Side-chain edits to a minibinder against SecB

The target was the protein-export protein SecB from a Rhodospirillaceae bacterium, and the starting design was an 86-residue minibinder.

Target sequence: MNSSENKLEYSIGVRNQYLKDISFENPQAPEIFTKNIKPEVDISVDIKANIKNGNTYEVILYLKVIYQFESKIIFMIETEYGGVFDLSKIEKKDLEFVTLVECPKILFPYLRQIVSNLTSYGGYPSVLIEPIDFNSIFKQHKNKQ

Starting design: MADFEPKVLEMYDDEEENATVVRFQISDEEGNAGNVLDLVLFLRGPNSFRLRQVTPDPPEGFSLDEVLANIQKLYRVKDEYLEENQ

A model of the two together, with the target as the first chain:
């Protein structure tokens, strides 16, 4: 049996998922499409978790994706993607980890696809953002610096 | 899909958002009165927008990304609204 670090062992009920908010800035279209540049990429993520009723939690991924070159934005995406989770089978000591690590891991593939679709609709080759290691983000937060 | 019916509820300029704000109610073309999605479109200049879902528990089958895929329909309905109220 592997250690708990290597395997999900939580019983998480997924009730609903939805895109709450999305912005797209595409200021250099269409002129940018004829240029051969290698953009600088900045991706940031934040997670919000709120109790809804009793054992039901809303978990929201905030994602910001910036592509730029020479300090000028090529495109920028900001999104809030949420889900409602039944955590009635989760022990109180595990709630923080589940809401800040496991629930985001469930949501992220859907948000990644939305970003890919949006960049394609914006005239770019589809952008598939790299996987985010929510476990490492959580551990860094607990270690404080 | 592209089978949704947008209706403008209100439209105004918002200084704090630096945007023109358009509130929509989205229904499907199948006429289900209980299946609506309220959303806000923020217009912030050329080639830039923000879409925000207002409905806290949207009906199954409605998603903001499907509206996003056919955003030109929102722009068209907004322009029709402006012509009627300008």
């Amino acid at each position: 049996m592997n250690s708990s670090e290597n395997k999900l062992e939580y019983s998480i009920g997924v009730r609903n998922q939805y895109l709450k908010d999305i912005s797209f800035e595409n200021p250099q279209a269409p002129e940018i499409f004829t240029k051969n540049i290698k953009p600088e990429v900045d991706i940031s993520v934040d997670i919000k978790a709120n109790i809804k009723n009793g054992n039901t939690y809303e978990v929201i991924l905030y994602l910001k994706v910036i592509y730029q070159f020479e300090s000028k934005i090529i495109f920028m995406i900001e999104t809030e993607y949420g889900g409602v989770f039944d955590l009635s089978k989760i022990e109180k000591k595990d709630l923080e980890f589940v809401t800040l690590v496991e629930c985001p891991k469930i949501l992220f593939p859907y948000l990644r696809q939305i970003v890919s679709n949006l960049t394609s609709y914006g005239g770019y080759p589809s952008v598939l953002i790299e996987p985010i290691d929510f476990n490492s983000i959580f551990k860094q937060h607990k270690n404080k610096q | 899909m592209a089978d949704f019916e947008p209706k403008v509820l209100e439209m105004y300029d918002d200084e704090e958002e630096n945007a023109t704000v358009v509130r929509f109610q989205i229904s499907d073309e199948e006429g289900n009165a209980g299946n609506v999605l309220d959303l806000v479109l923020f217009l912030r200049g050329p080639n830039s927008f923000r879409l925000r879902q207002v409905t806290p528990d949207p009906p199954e089958g409605f998603s903001l990304d499907e509206v996003l895929a056919n955003i030109q329909k929102l722009y068209r309905v907004k322009d029709e609204y402006l012509e009627e109220n300008q």

The binder laid its fourth strand alongside a target strand, with backbone hydrogen bonds joining binder N47, F49, L51 and Q53 to target N26, F24, I22 and K20, respectively. Binder S48 hydrogen-bonded to target E25, while binder R50 and R52 formed salt bridges with target D21. Beyond the strand, binder P58 rested on target Y18, and L64 and L68 of the binder's first helix lay against target L19 and I22.

All structures and binding changes described here were computed, not measured. Each design was built from the best so far, termed the incumbent, and compared with it.

(1) Once R50H was introduced, the binder became weaker in the prediction. The strand arginine had formed salt bridges with target D21 and E78 and a hydrogen bond with S23. Histidine still lay against D21 and S23 and hydrogen-bonded to D21, but the salt bridges disappeared. A short, mostly neutral side chain probably served this acidic patch less well, and the starting design remained the incumbent.

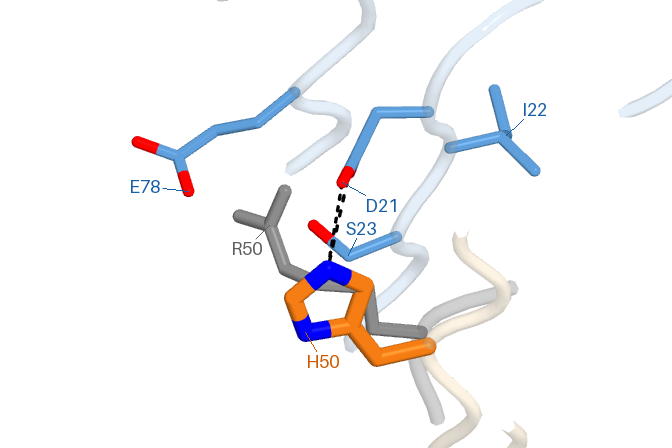
R50H near target D21, S23 and E78, with the old side chain in gray, the new one in orange and target residues in blue. In every panel, a dashed line is a polar contact in that particular model; the text goes by what most predictions agree on, which may be fewer bonds.

(2) Benchmarked against the incumbent, the design carrying R44L and R52K ranked far lower for predicted binding. Binder R44, in a loop, had only grazed target E25, whereas R52 had paired with D21. The variant could not be placed with confidence. Both edits removed an arginine near an acidic residue, although lysine kept the charge, and their effects could not be separated.

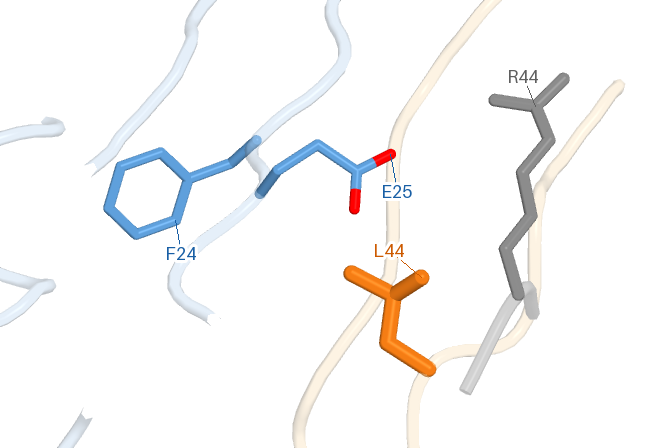
R44L near target F24 and E25, with the variant laid onto the earlier design's pose.

(3) L68V appeared to render the binder less potent at binding the target in the prediction. The helical leucine had rested on target I22, and with valine no reliable pose emerged. Valine is shorter and less comfortable in a helix, so either lost reach or a disturbed helix could have been responsible.

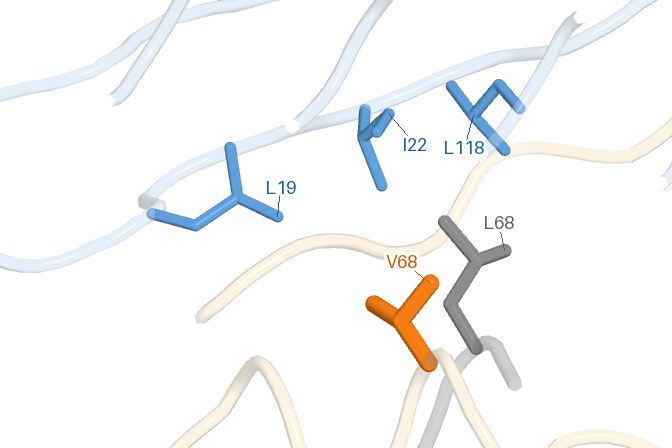
L68V near target L19, I22 and L118.

(4) With S48K in place, the binder was predicted to become much weaker. The strand serine had touched and hydrogen-bonded to target E25. Lysine might seem a natural partner for glutamate, yet the complex no longer had a well-defined arrangement. The position may have needed a compact side chain more than a complementary charge.

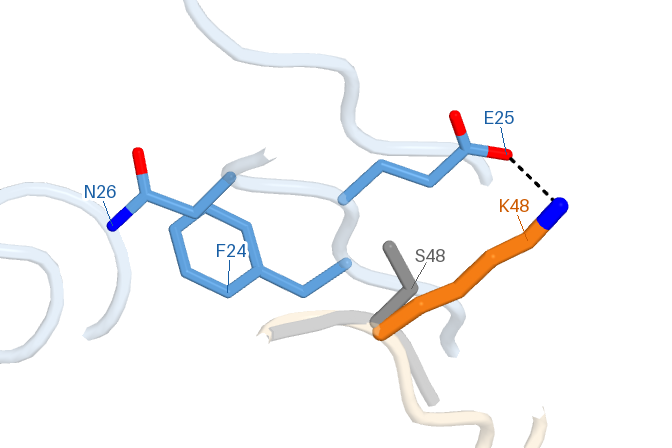
S48K near target F24, E25 and N26.

(5) Set against the incumbent, the design combining F49I and L64E ranked far lower in computed binding. Binder F49 had lain against target F24, and binder L64 against L19. The edits removed an aromatic ring from one hydrophobic contact and put a charge into the other. Either could have left the pose as uncertain as it was.

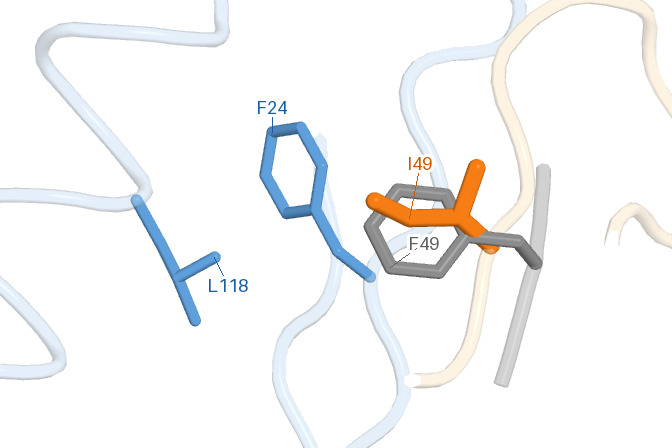
F49I near target F24 and L118.

(6) N47Q together with F49A made the binder much less potent in the prediction, with no dependable pose. Binder N47, in the loop before the strand, had hydrogen-bonded to the backbone of target N26 and A29. Glutamine would have displaced its amide, while alanine removed the ring that had met target F24. Neither effect was isolated.

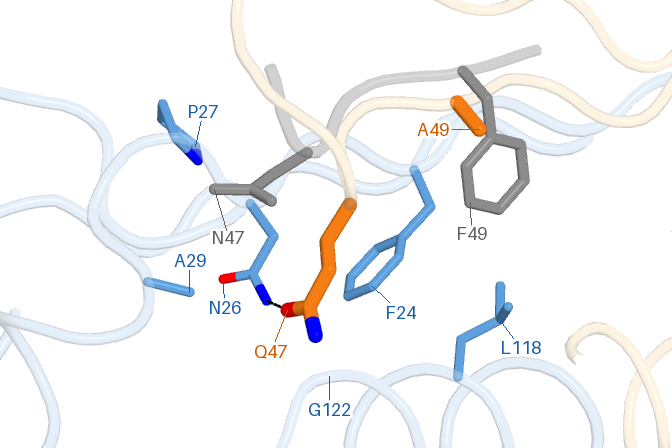
N47Q and F49A near target F24, N26, A29 and L118.

(7) Once L51P was introduced, the modelled binder became far weaker. Binder L51 had paired with target I22 through its backbone. Proline has no amide hydrogen to donate and fits poorly within a strand, so disrupted pairing was a likely reason that no convincing complex was found.

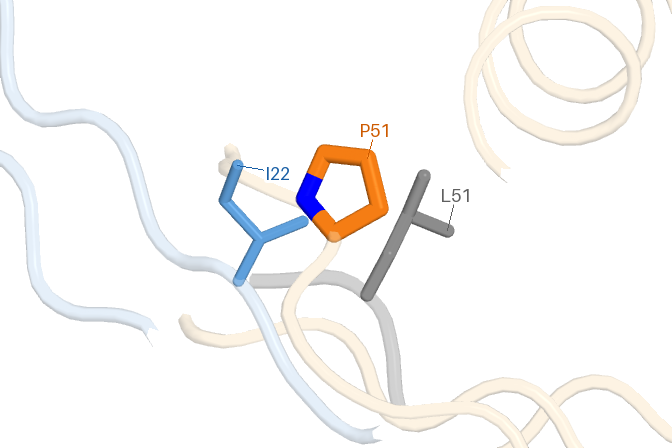
L51P near target I22, with the variant laid onto the earlier design's pose.

(8) Compared with the incumbent, the design carrying D57E and N70D ranked higher for predicted binding. Neither loop residue had made steady contact before. Binder E57 now brushed target N16, Y18 and V84, while D70 stayed clear of the target. The longer reach of glutamate offered a possible explanation, though the contacts were light and the edits came together. Both were carried forward.

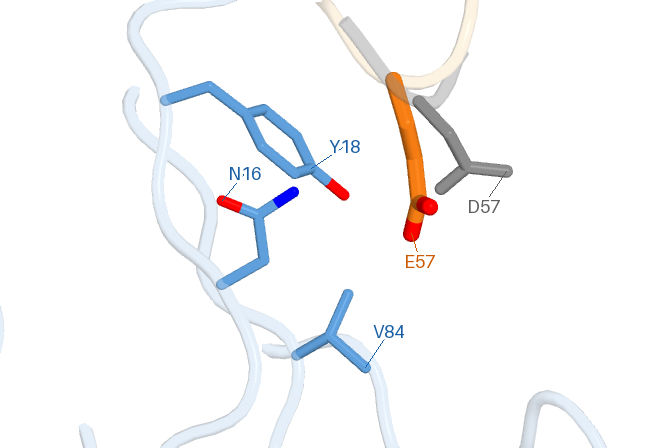
D57E near target N16, Y18 and V84.

(9) E57Q and L64V together left the binder much less potent in the prediction. Binder Q57 still skimmed target N16 but no longer reached Y18 or V84, and V64 kept the contact with L19. Neutralizing the loop residue or shortening the helical one may have loosened the fit, but these modest contact changes did not fully account for so large a decline.

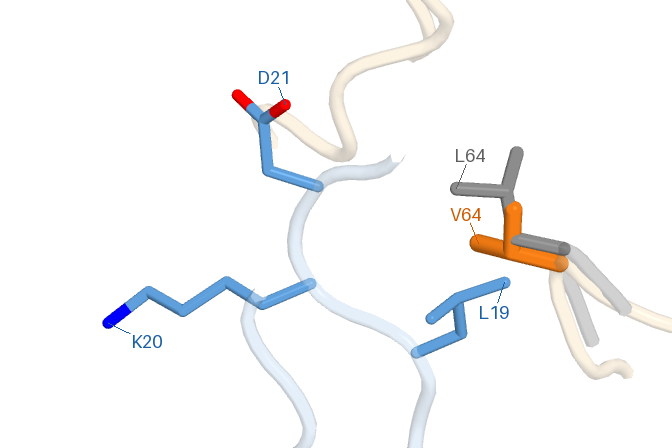
L64V near target L19, K20 and D21.

(10) Once L51F and P58V were introduced, the binder was expected to be far weaker, and its placement became uncertain. Binder L51 had been backbone-paired with target I22, and P58 had rested on Y18. A bulkier residue could have crowded the paired strands, or the loss of proline could have relaxed the loop.

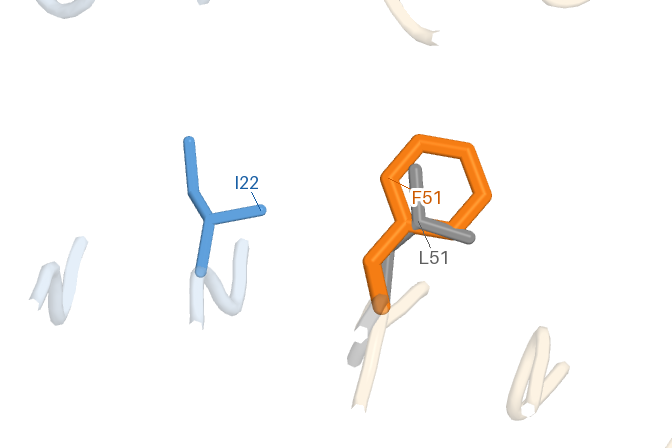
L51F near target I22.

(11) Benchmarked against the incumbent, the D65E design ranked higher for computed binding and replaced it. In the incumbent, this residue of the first helix lay against target L19 and I114, and glutamate kept the same partners. The contacts therefore did not explain the gain, although an extra methylene and a greater preference for helices may have suited the site.

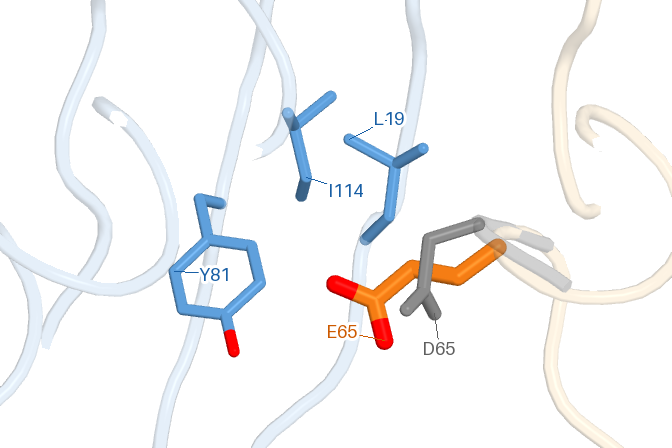
D65E near target L19, Y81 and I114.

(12) A69P with D70N appeared to render the binder more potent in the prediction. Just past the first helix, alanine had scarcely reached target Y121, whereas proline packed against it, as its ring often does with aromatic residues. Binder P58 also gained a backbone hydrogen bond to target N16. Position 70, restored to asparagine, still made no steady contact. Proline was thus the likelier contributor, though it was not tested alone. This design became the incumbent.

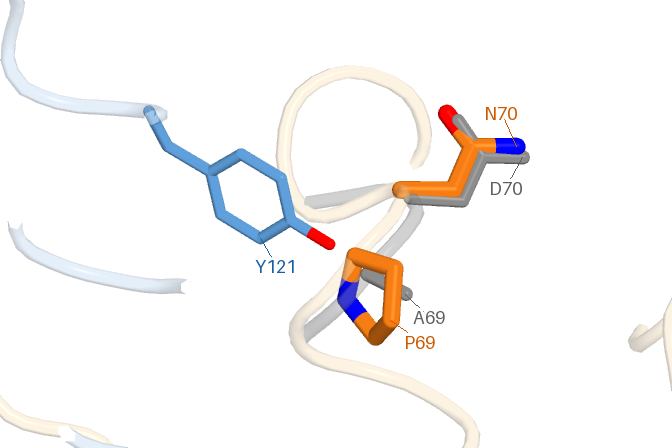
A69P and D70N, shown with target Y121.

(13) With F49W introduced, the binder became far weaker in the prediction. In the incumbent, binder F49 nestled against both target F24 and the helical L118. Tryptophan preserved aromatic character but gave no trustworthy pose, suggesting that its larger ring system did not fit this space.

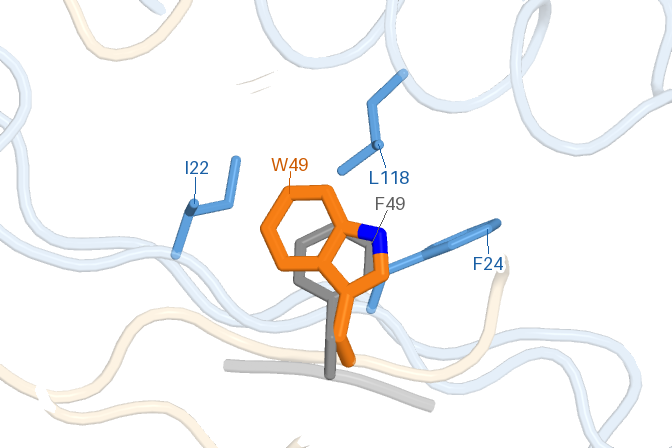
F49W near target I22, F24 and L118, with the variant laid onto the earlier design's pose.

(14) Measured by predicted binding, the design pairing G31P with F49W ranked far below the incumbent. Binder G31 lay in a loop with no steady target contact, and the pose was again unresolved. The tryptophan had already produced such a decline alone, so the proline offered no evident rescue and its own effect remained unknown.

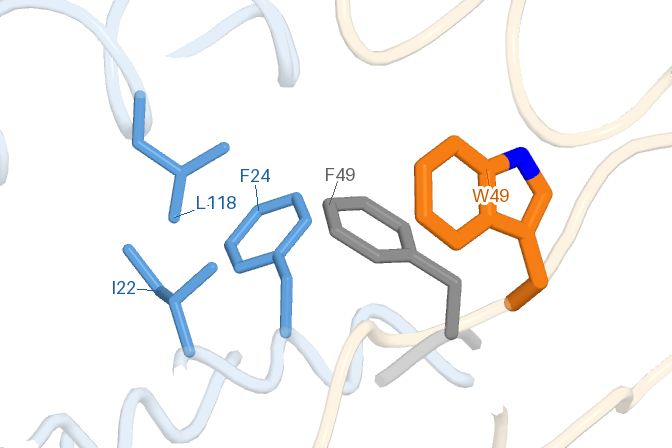
F49W near target I22, F24 and L118, with this variant superimposed on the earlier design's pose.

(15) D28E left the binder about equally potent in the prediction. Neither aspartate nor glutamate at this position in the binder's second strand engaged the target steadily. A conservative exchange away from the interface had little to alter, and it was not retained.

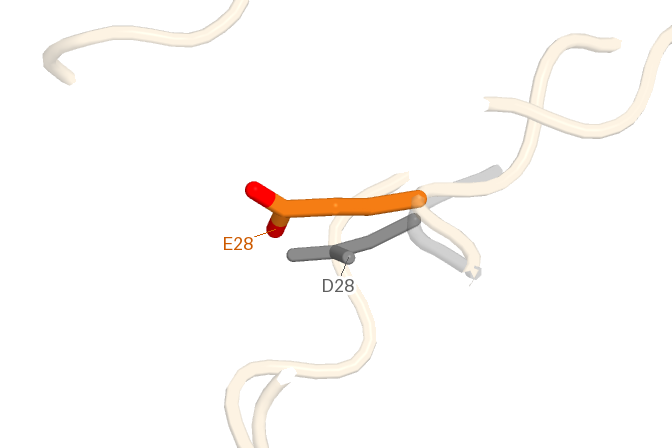
D28E, with no target residue close enough to be drawn.

(16) Once F4Y and L64E were introduced, the computed binding became much weaker. Binder F4, in the first strand, had no steady contact, while L64 had lain against target L19 and K20. The variant found no settled position. A charge at this hydrophobic contact was the more obvious suspect, but an effect of the tyrosine on the binder's fold could not be excluded.

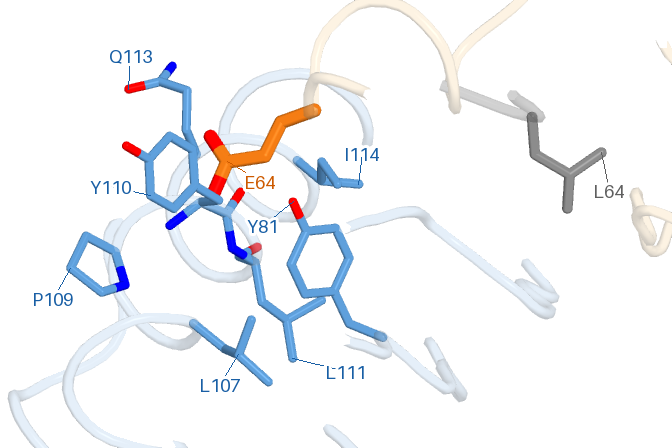
L64E near target Y81, Y110 and I114, with the variant laid onto the earlier design's pose.

(17) Set beside the incumbent, the design with P6V and I71P ranked far lower for predicted binding. Neither position touched the target steadily before or after, so the contacts gave no explanation. Removing a proline from the binder's first strand or placing one in its second helix may have disturbed the fold.

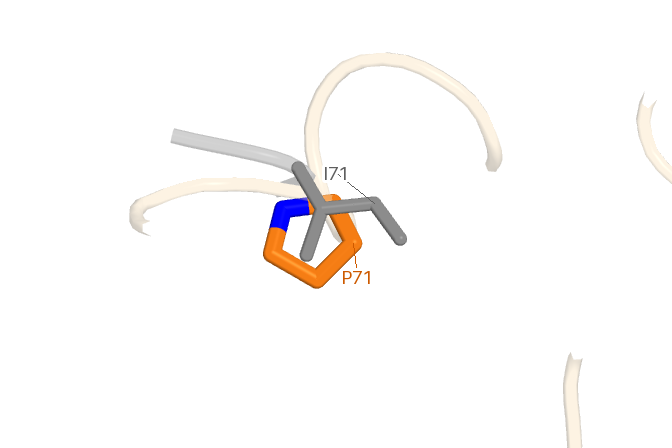
I71P, with no target residue close enough to be drawn.

(18) F49I, this time alone, rendered the binder far less potent in the prediction. Isoleucine kept the backbone pairing with target F24 but lost the packing against F24 and L118. Binder N47 also lost its hydrogen bond to target A29, and binder R50 its packing on D21 and salt bridge with E78. Together with the tryptophan result, this suggested that the site needed phenylalanine's particular size and shape.

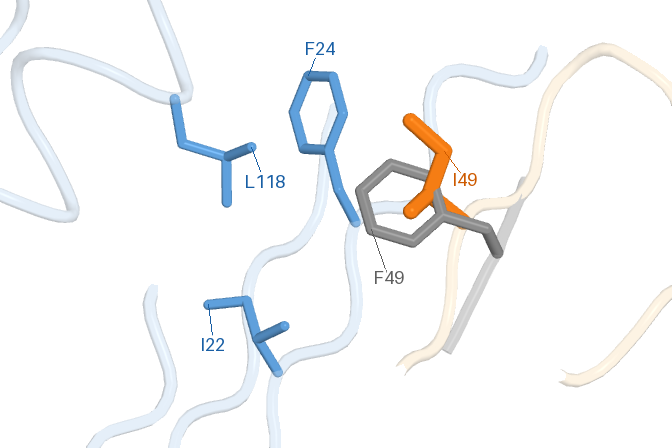
F49I near target I22, F24 and L118.

(19) Once R52N was introduced, the binder was predicted to be weaker. Asparagine still touched target D21, but a hydrogen bond replaced the salt bridge, and binder R50 lost its pairing with target E78. As at position 50, a neutral polar contact seemed an incomplete substitute for arginine's charge and reach.

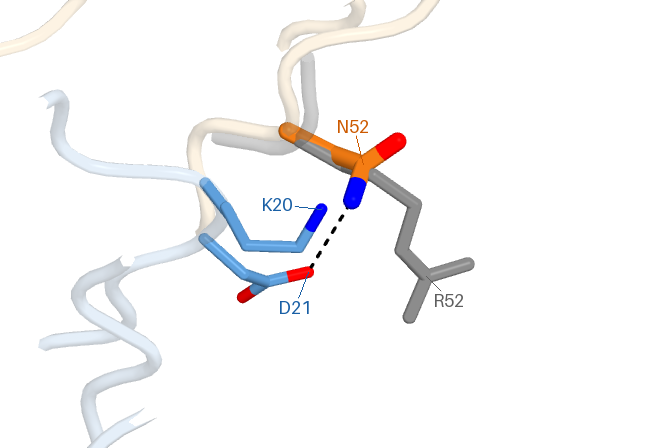
R52N near target K20 and D21.

The best design overall was design 12, which ranked far above the start for predicted binding and had a confidently modelled interface. It carried D57E, D65E and A69P, position 70 having returned to asparagine.

Final design: MADFEPKVLEMYDDEEENATVVRFQISDEEGNAGNVLDLVLFLRGPNSFRLRQVTPEPPEGFSLEEVLPNIQKLYRVKDEYLEENQ

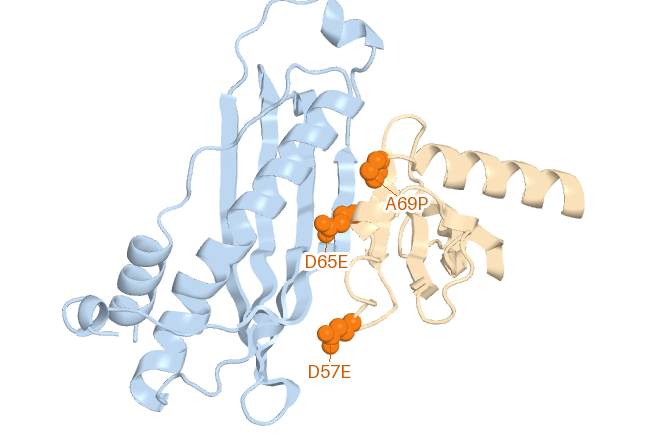
The whole final complex, with the target in pale blue, the binder in pale orange and side chains that differ from the start as orange spheres.

Against this target, the predictions favored an intact binder strand paired with the stretch from target K20 to N26. Along it they favored a small residue at binder position 48 beside target E25, phenylalanine at 49 against F24 and L118, and arginines at 50 and 52 facing D21, with R50 also reaching E78. Leucine was preferred at binder position 68, against target I22. Keeping binder N47, P58 and L64 also appeared prudent, although these were only changed alongside other residues.

Around that core, the predictions favored glutamate at binder position 57, which in the final complex packed on target Y18 and V84 and formed a salt bridge with target K52. They also favored glutamate at 65, against target L19 and I114 and hydrogen-bonded to the L19 backbone, and proline at 69, against Y121. Of these edits, only D65E was tested alone. The changes to avoid, on the same computed evidence, were proline within the pairing strand, lysine at 48, a larger or smaller residue at 49, loss of charge at 50 or 52, and a shorter side chain at 68.